Student: The target is aminopeptidase N from Pontibacterium, possibly just one domain of it: MNATTCPTPSPLNDEAFISAFEDLSLSPELFDHKGHMRICWLYLNRYSLDIALQRTCDGIQSYATSLGATDKFDYPLTAAFVRIMSQRVDADTTANWATFLDQNKDLVDDAKGVIRQYDATLVK

The starting binder is a nanobody: DVQLVESGGGLVQPGGSLRLSCAASESNFSLFYRAWYRQGPGEQRELVAVISPTGGSAYADSVKGRFTISRDNAKNMVYLLMSNLRPEDTAVYYCNRLNGSPWGQGTQVTVSS

Predicted starting complex, target first:
């Protein structure tokens, strides 16, 4: 009898993660900071920068809308984050998510600091 | 080189229904999130509904359960089915990419007894 379910975040494969994000069913537990990085990374590996930028920003805004939280979305900040990620993706020869995270711990641990170095006006 | 043509508006009684259409001349139509906005008299344009490239949709709280956004990527069309219309739904309705420009002329929806 399995009366207690802890939502263990099983890694969704790449296509399932994208699909859940785009149909707005992705669990908020899976859309933490690393989840935001992951959707951006997936789009940058599939599209040109300008398309990936729009899909990431618009997708995050749409996800926030589905949760009733549209006023908290910051387009300039998100766009800067995508541009930073694009530079890191361009430098990465492996196209492997786990490797990408391991090589970009500054973005994982201190995204504000990285964004501040990119454009100090975007972060307080 | 984006052109947006909204249609399907009109005068309808409260509780009525309308279906808005949007034709977009855009070669990358299928890659973008599409949206309907509305602007009432003296108000700012507000997001009404958004639809992802693959059909996931979200709605402003004021229209949830009454409006349905849909898209036809083969025809570059976006639709808004409006049911159980109320006087406060009176506005000019516009389609676009989410966060896109320029804007079309819009289509007027007037809900009045």
């Amino acid at each position: 009898m399995n009366a207690t379910t802890c939502p263990t975040p099983s890694p969704l494969n790449d296509e399932a993660f994208i699909s859940a994000f785009e149909d707005l069913s992705l669990s908020p537990e899976l859309f933490d900071h690393k989840g935001h990085m992951r959707i951006c990374w997936l789009y940058l590996n599939r599209y040109s920068l300008d398309i990936a930028l729009q899909r990431t920003c618009d997708g995050i805004q749409s996800y926030a809308t589905s949760l009733g939280a549209t006023d908290k979305f910051d387009y300039p900040l998100t766009a800067a984050f995508v541009r930073i990620m694009s530079q890191r993706v361009d430098a990465d020869t492996t196209a492997n998510w786990a490797t990408f995270l391991d090589q970009n711990k500054d973005l994982v641990d201190d995204a504000k600091g990285v964004i501040r170095q990119y454009d100090a006006t975007l972060v307080k | 080189d984006v052109q947006l043509v909204e249609s399907g508006g009109g005068l309808v009684q409260p509780g009525g229904s309308l279906r808005l259409s949007c034709a977009a001349s855009e070669s990358n139509f299928s890659l973008f999130y599409r949206a309907w906005y509305r602007q009432g008299p003296g108000e700012q344009r507000e997001l009404v509904a958004v639809i992802s490239p693959t059909g996931g949709s979200a709605y402003a709280d004021s229209v949830k359960g009454r409006f349905t956004i849909s898209r036809d990527n083969a025809k570059n069309m976006v639709y808004l089915l409006m049911s159980n219309l109320r006087p406060e739904d009176t506005a000019v309705y516009y389609c676009n990419r989410l966060n896109g420009s320029p804007w079309g002329q819009g289509t007027q929806v007037t809900v009045s007894s």

With residues numbered sequentially along each chain, rather than by an antibody scheme, how does it sit?

Tutor: Every structure and outcome here is computed, and no affinity is measured. The nanobody lies against a mostly helical surface. In CDR1, the backbone of Leu31 hydrogen-bonds to target Arg55, Phe32 rests on target Gln54, and Tyr33 covers target Asp58, Gly59 and Ser62. In CDR2, Ser52 hydrogen-bonds to the backbone of target Glu22, while Val50, Pro53 and Ala58 meet target Ser62, Arg55 and the Thr65–Ser66 pair, respectively. In CDR3, Arg97 hydrogen-bonds to target Gln54, Leu98 lies on target Asp58 and Gln61, and Asn99 hydrogen-bonds to both while touching target Tyr75.

Student: The first step gives the binder phenylalanine in place of Tyr59 and methionine in place of Leu98. What happens?

Tutor: Predicted affinity is higher, and this becomes the current lead. Position 59 in CDR2 only grazes target Thr65 either way, and Met98 keeps leucine's partners, target Asp58 and Gln61. Flexible methionine may fit them better, but neither substitution can be credited alone.

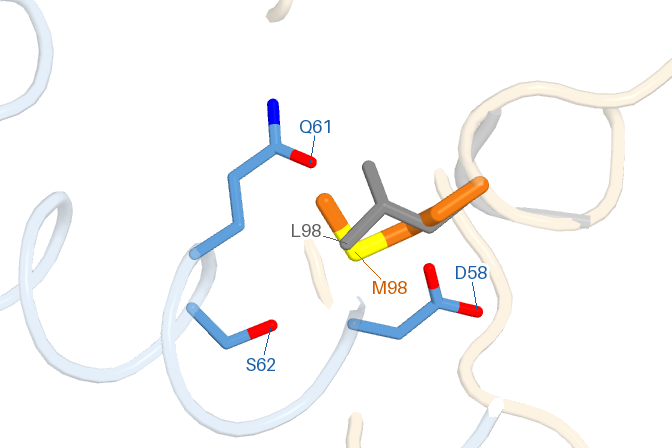
Methionine in place of Leu98 near target Asp58, Gln61 and Ser62, with the old side chain gray, the new one orange and target residues blue. In every panel, a dashed line is a polar contact in that particular model; some don't hold up in repeat predictions, and the text doesn't count them.

Student: What about glutamate in place of Phe32, leucine in place of Tyr33 and asparagine in place of Ser52?

Tutor: That is predicted to be severely damaging, and no reliable pose emerges. Both aromatic rings and the serine that bonds to target Glu22 go at once, so the cause cannot be narrowed down.

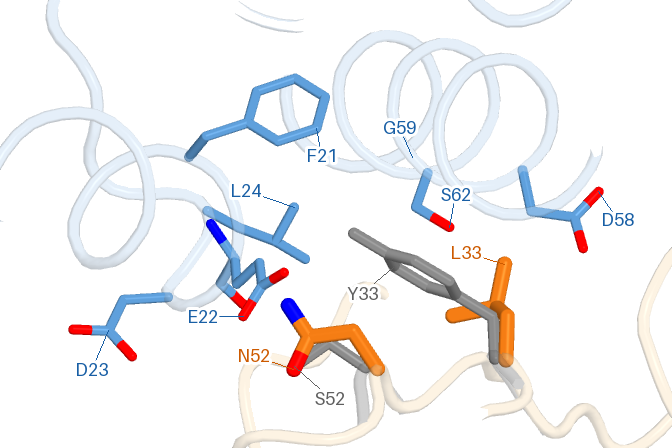
Leucine in place of Tyr33 and asparagine in place of Ser52, laid onto the earlier pose near target Glu22, Asp58, Gly59 and Ser62.

Student: And threonine in place of Tyr33, with methionine in place of Asn99?

Tutor: Predicted affinity is far lower. Thr33 touches target Asp58 and bonds to it through the backbone, but no longer reaches target Gly59 or Ser62. Met99 stays on target Tyr75 without the hydrogen bond to Gln61, and the binder's Ser52 packs less against target Glu22. Either substitution could be costly.

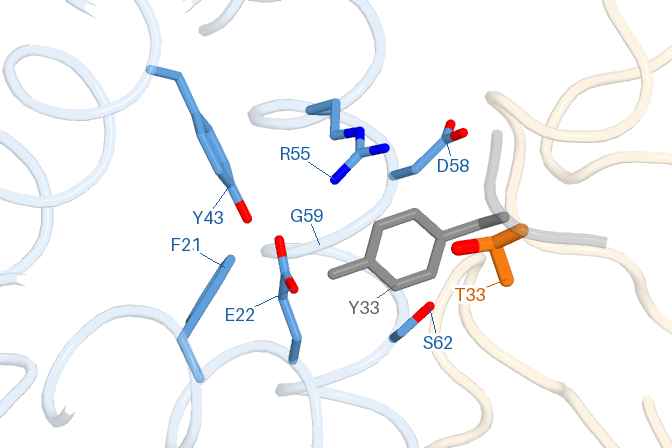
Threonine in place of Tyr33, with target Arg55, Asp58, Gly59 and Ser62.

Student: Suppose methionine in place of Asn99 comes with tryptophan in place of Ala58.

Tutor: The pair is expected to hurt badly. Trp58 adds target Leu24 to alanine's contacts, but the binder's Val50 leaves target Ser62, perhaps displaced by the added bulk. Met99 touches target Gln61 and Tyr75, again without a hydrogen bond.

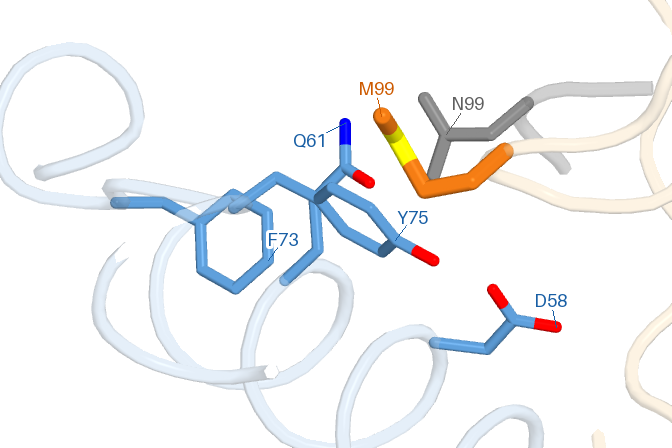
Methionine in place of Asn99, with target Asp58, Gln61, Phe73 and Tyr75.

Student: How does asparagine in place of Met98 do alone?

Tutor: It is predicted to diminish binding. Asn98 hydrogen-bonds to target Ser62 and the backbone of Asp58, and the binder's Phe32 and Arg97 gain packing, but position 98 loses target Gln61. Nonpolar coverage may be worth more here than hydrogen bonds that must compete with water.

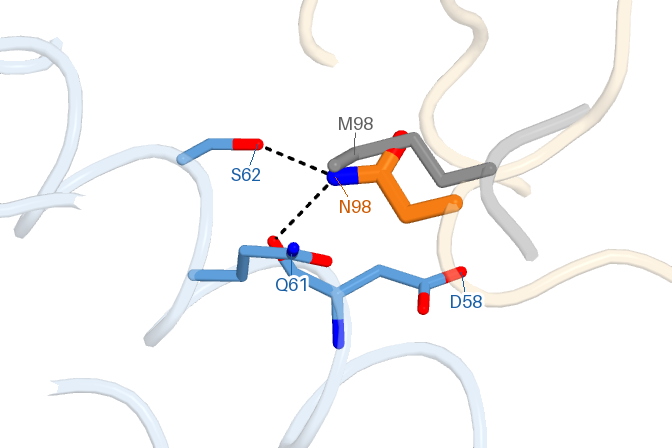
Asparagine in place of Met98, with target Asp58, Gln61 and Ser62.

Student: The next step has tyrosine in place of Pro53, leucine in place of Phe59 and lysine in place of Asn99.

Tutor: Together they are predicted to be highly damaging. Tyr53 gains hydrogen bonds to target Glu22 and Arg55, whereas proline only lay against Arg55, and Leu59 stays marginal. However, Lys99 loses the bond to target Gln61 and Arg97 the bond to target Gln54, while the binder's Leu31 and Ser52 lose packing. The local gain seems outweighed.

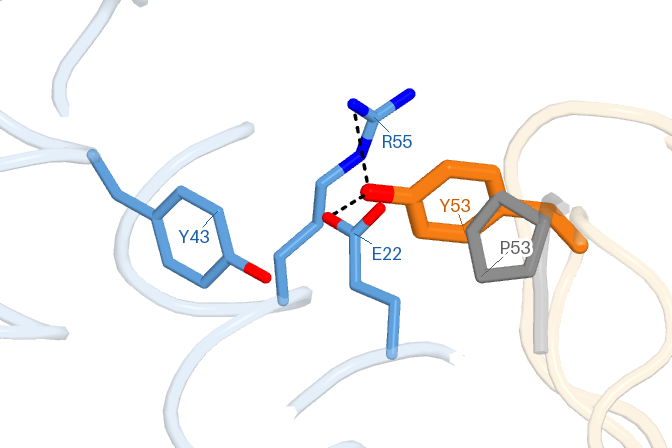
Tyrosine in place of Pro53, with target Glu22, Tyr43 and Arg55.

Student: What does aspartate in place of Asn28 do?

Tutor: It is expected to help, and joins Phe59 and Met98 in the current lead. Neither residue at this CDR1 position touches the target steadily, and the binder's Leu31 even loses contact with target Ile51, so the contacts do not explain the gain.

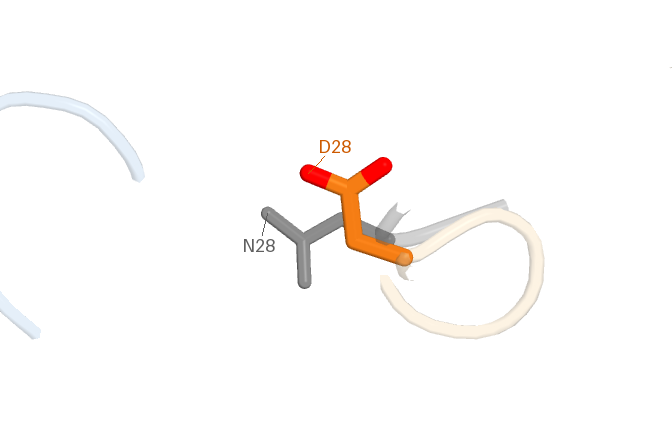
Aspartate in place of Asn28, with no target residue close enough to be drawn.

Student: Then phenylalanine in place of Leu31, aspartate in place of Pro53 and tyrosine in place of Asn99?

Tutor: Predicted affinity drops sharply. Phe31 adds packing on target Tyr47, Ile51 and Arg55. Asp53 forms a salt bridge with target Arg55 but sits near negatively charged Glu22. Tyr99 spreads over target Cys57, Phe73 and Tyr75 and bonds to Gln54 and Gln61, yet the bond to Asp58 goes, as does the one from binder Arg97 to target Gln54. Repulsion and lost bonds are both plausible causes.

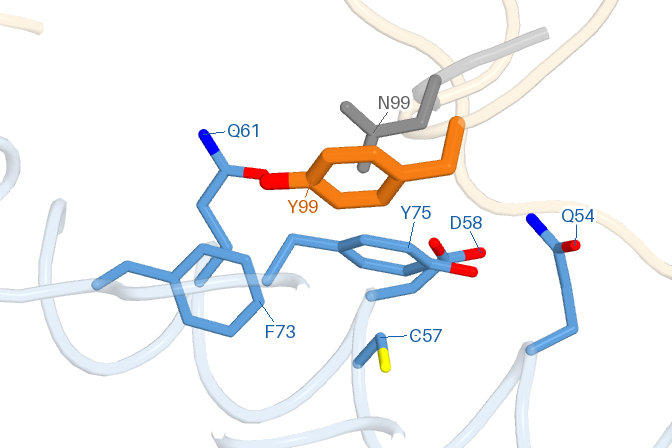
Tyrosine in place of Asn99, with target Gln54, Cys57, Asp58, Gln61, Phe73 and Tyr75.

Student: How about serine in place of Thr54 and phenylalanine in place of Asn99?

Tutor: This step is expected to hurt. Ser54, like threonine, stays at the fringe by target Glu22. Phe99 packs broadly, reaching target Cys57 and Phe73, but cannot make asparagine's hydrogen bonds to Asp58 and Gln61. The binder's Arg97 again loses its bond, suggesting that a ring at 99 unsettles CDR3.

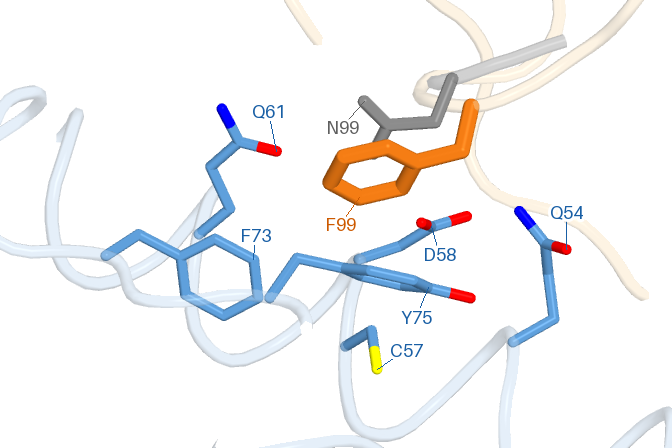
Phenylalanine in place of Asn99, with target Cys57, Asp58, Gln61, Phe73 and Tyr75.

Student: And methionine in place of Leu31, alanine in place of Tyr33 and tryptophan in place of Thr54?

Tutor: These are predicted to diminish binding greatly, leaving no trustworthy pose. Alanine is too short to cover target Asp58, Gly59 and Ser62 as tyrosine does, which is a likely cause, though the other substitutions may contribute.

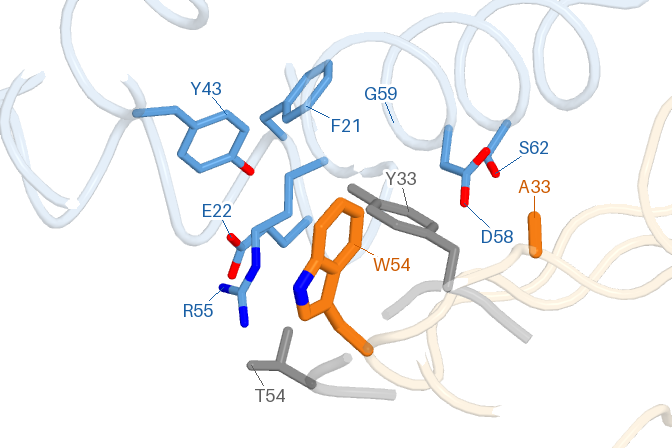
Alanine in place of Tyr33 and tryptophan in place of Thr54, with target Glu22, Asp58, Gly59 and Ser62.

Student: What follows from threonine in place of Ala58 and asparagine in place of Met98?

Tutor: Predicted affinity is much lower, and the nanobody docks differently. Thr58 hydrogen-bonds to target Thr93, and Asn98 just brushes target Gln87 and Ala91. The pair apparently no longer supports the original fit.

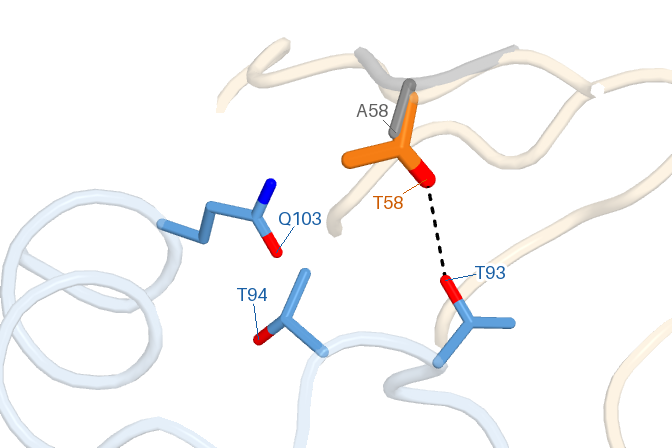
Threonine in place of Ala58 near target Thr93, Thr94 and Gln103, with the old binder laid onto the new pose.

Student: What about asparagine in place of Met98 alone, now that the current lead has Asp28?

Tutor: The substitution is predicted to be very damaging. Asn98 leaves target Asp58 and Gln61 for Gln54, and new packing by binder Phe32, Tyr33 and Leu47 does not compensate. Its earlier hydrogen bonds do not recur, so lost coverage of target Gln61 is the common thread.

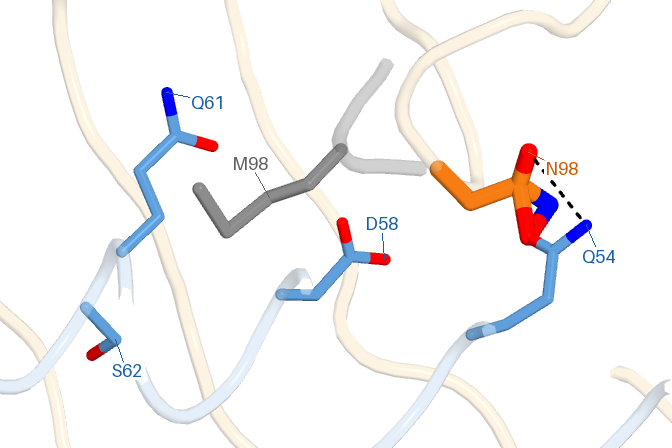
Asparagine in place of Met98, with target Gln54, Asp58, Gln61 and Ser62.

Student: And aspartate in place of Thr54?

Tutor: That is expected to hurt substantially. Threonine hardly meets target Glu22, whereas aspartate presses a negative charge against it. With nothing else changed, repulsion is the natural inference.

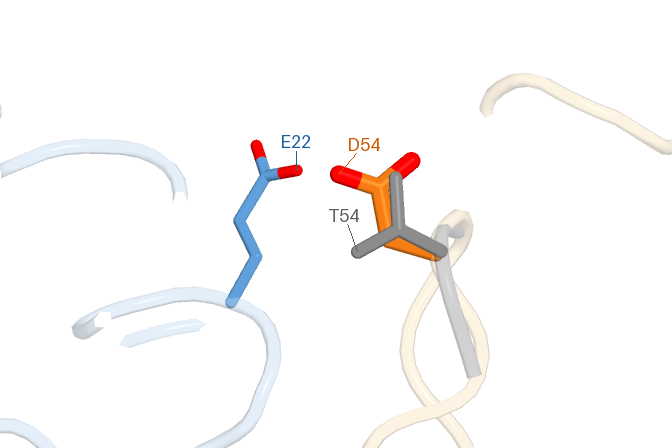
Aspartate in place of Thr54, beside target Glu22.

Student: Now take leucine in place of Asp28, methionine in place of Arg34 and leucine in place of Met98.

Tutor: Predicted binding weakens greatly. Positions 28 and 34 have no stable target contact before or after, and Leu98 keeps target Asp58 and Gln61, so the contacts offer no explanation. The step does undo substitutions from both earlier gains.

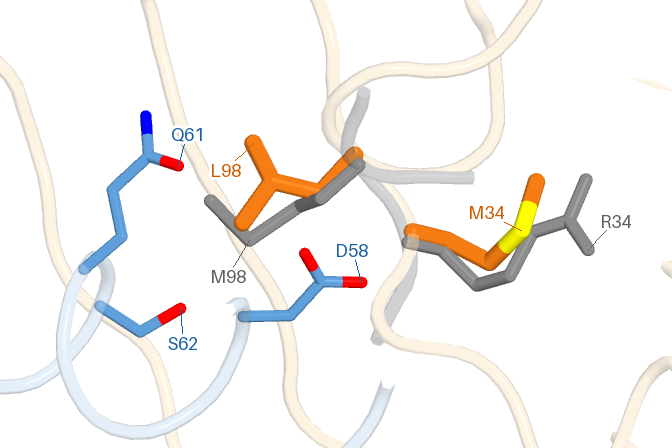
Leucine in place of Met98 and methionine in place of Arg34, with target Asp58, Gln61 and Ser62.

Student: What about leucine in place of Phe32, isoleucine in place of Val50 and alanine in place of Ser57?

Tutor: The combination is predicted to boost binding, and all three enter the current lead. Leu32 keeps target Gln54 and adds Ile51, the larger Ile50 extends from target Ser62 to Thr65, and Ala57 remains barely within reach of target Leu24. Binder Asp28 now meets target Ile51, Tyr33 reaches target Arg55, and Thr54 hydrogen-bonds to target Glu22, although Asn99 loses its bond to target Asp58. A snugger overall fit may explain the gain.

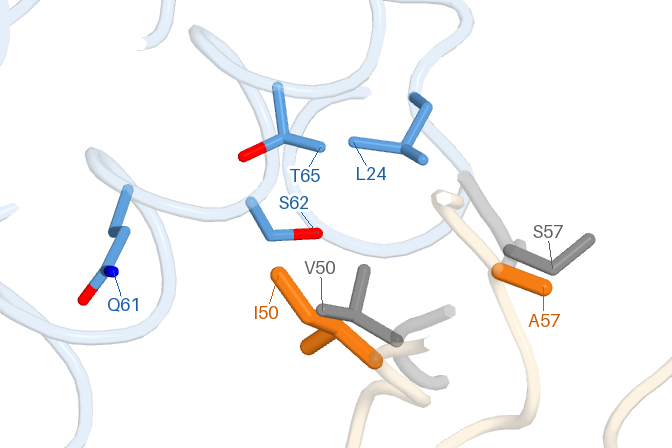
Isoleucine in place of Val50 and alanine in place of Ser57, with target Leu24, Ser62 and Thr65.

Student: And phenylalanine in place of Tyr33, histidine in place of Gly56 and threonine in place of Ala57?

Tutor: Predicted affinity falls steeply. Phe33 keeps tyrosine's packing partners, and Thr57 remains peripheral. His56 presses on target Glu22 and Asp23, which glycine only skims, and the binder's Ser52 loses its packing and hydrogen bond with Glu22. Crowding is plausible, but the missing tyrosine hydroxyl could also matter.

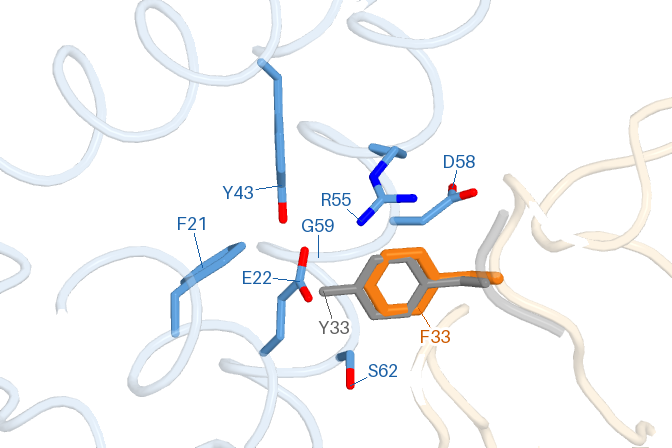
Phenylalanine in place of Tyr33, with target Glu22, Arg55, Asp58, Gly59 and Ser62.

Student: Which design comes out best overall?

Tutor: The one carrying Asp28, Leu32, Ile50, Ala57, Phe59 and Met98. Its modelled interface is confident, and its predicted affinity is far higher than at the start. Its sequence is: DVQLVESGGGLVQPGGSLRLSCAASESDFSLLYRAWYRQGPGEQRELVAIISPTGGAAFADSVKGRFTISRDNAKNMVYLLMSNLRPEDTAVYYCNRMNGSPWGQGTQVTVSS

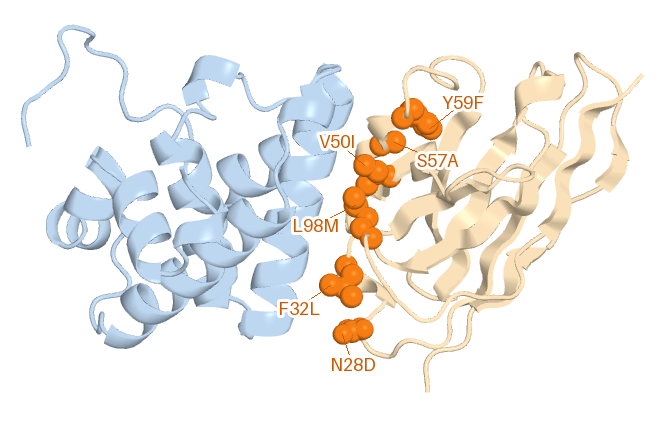
The final complex, with the target pale blue, the binder pale orange and side chains that differ from the start as orange spheres.

Student: So what does this target want from a binder?

Tutor: The predictions favor close packing along the target helix from Ile51 to Ser66, supported by hydrogen bonds. On the binder, that means tyrosine at 33, nonpolar side chains at 31, 32 and 50, methionine at 98, Pro53 against target Arg55, and small Ala58. They favor Asn99 bonding to target Gln61, Arg97 to target Gln54, and small, neutral hydroxyl-bearing residues at 52 and 54 facing target Glu22. Aspartate is favored at 28 for unclear reasons, despite ending up near target Asp50.

The clearest things to avoid are asparagine at 98 and a negative charge at 54, each disfavored on its own. Replacing Tyr33 or Asn99, or adding bulk at 53, 56 or 58, also accompanies lower predicted affinity, though always alongside other substitutions. Extra contacts are no reason to expect a gain when they displace existing ones.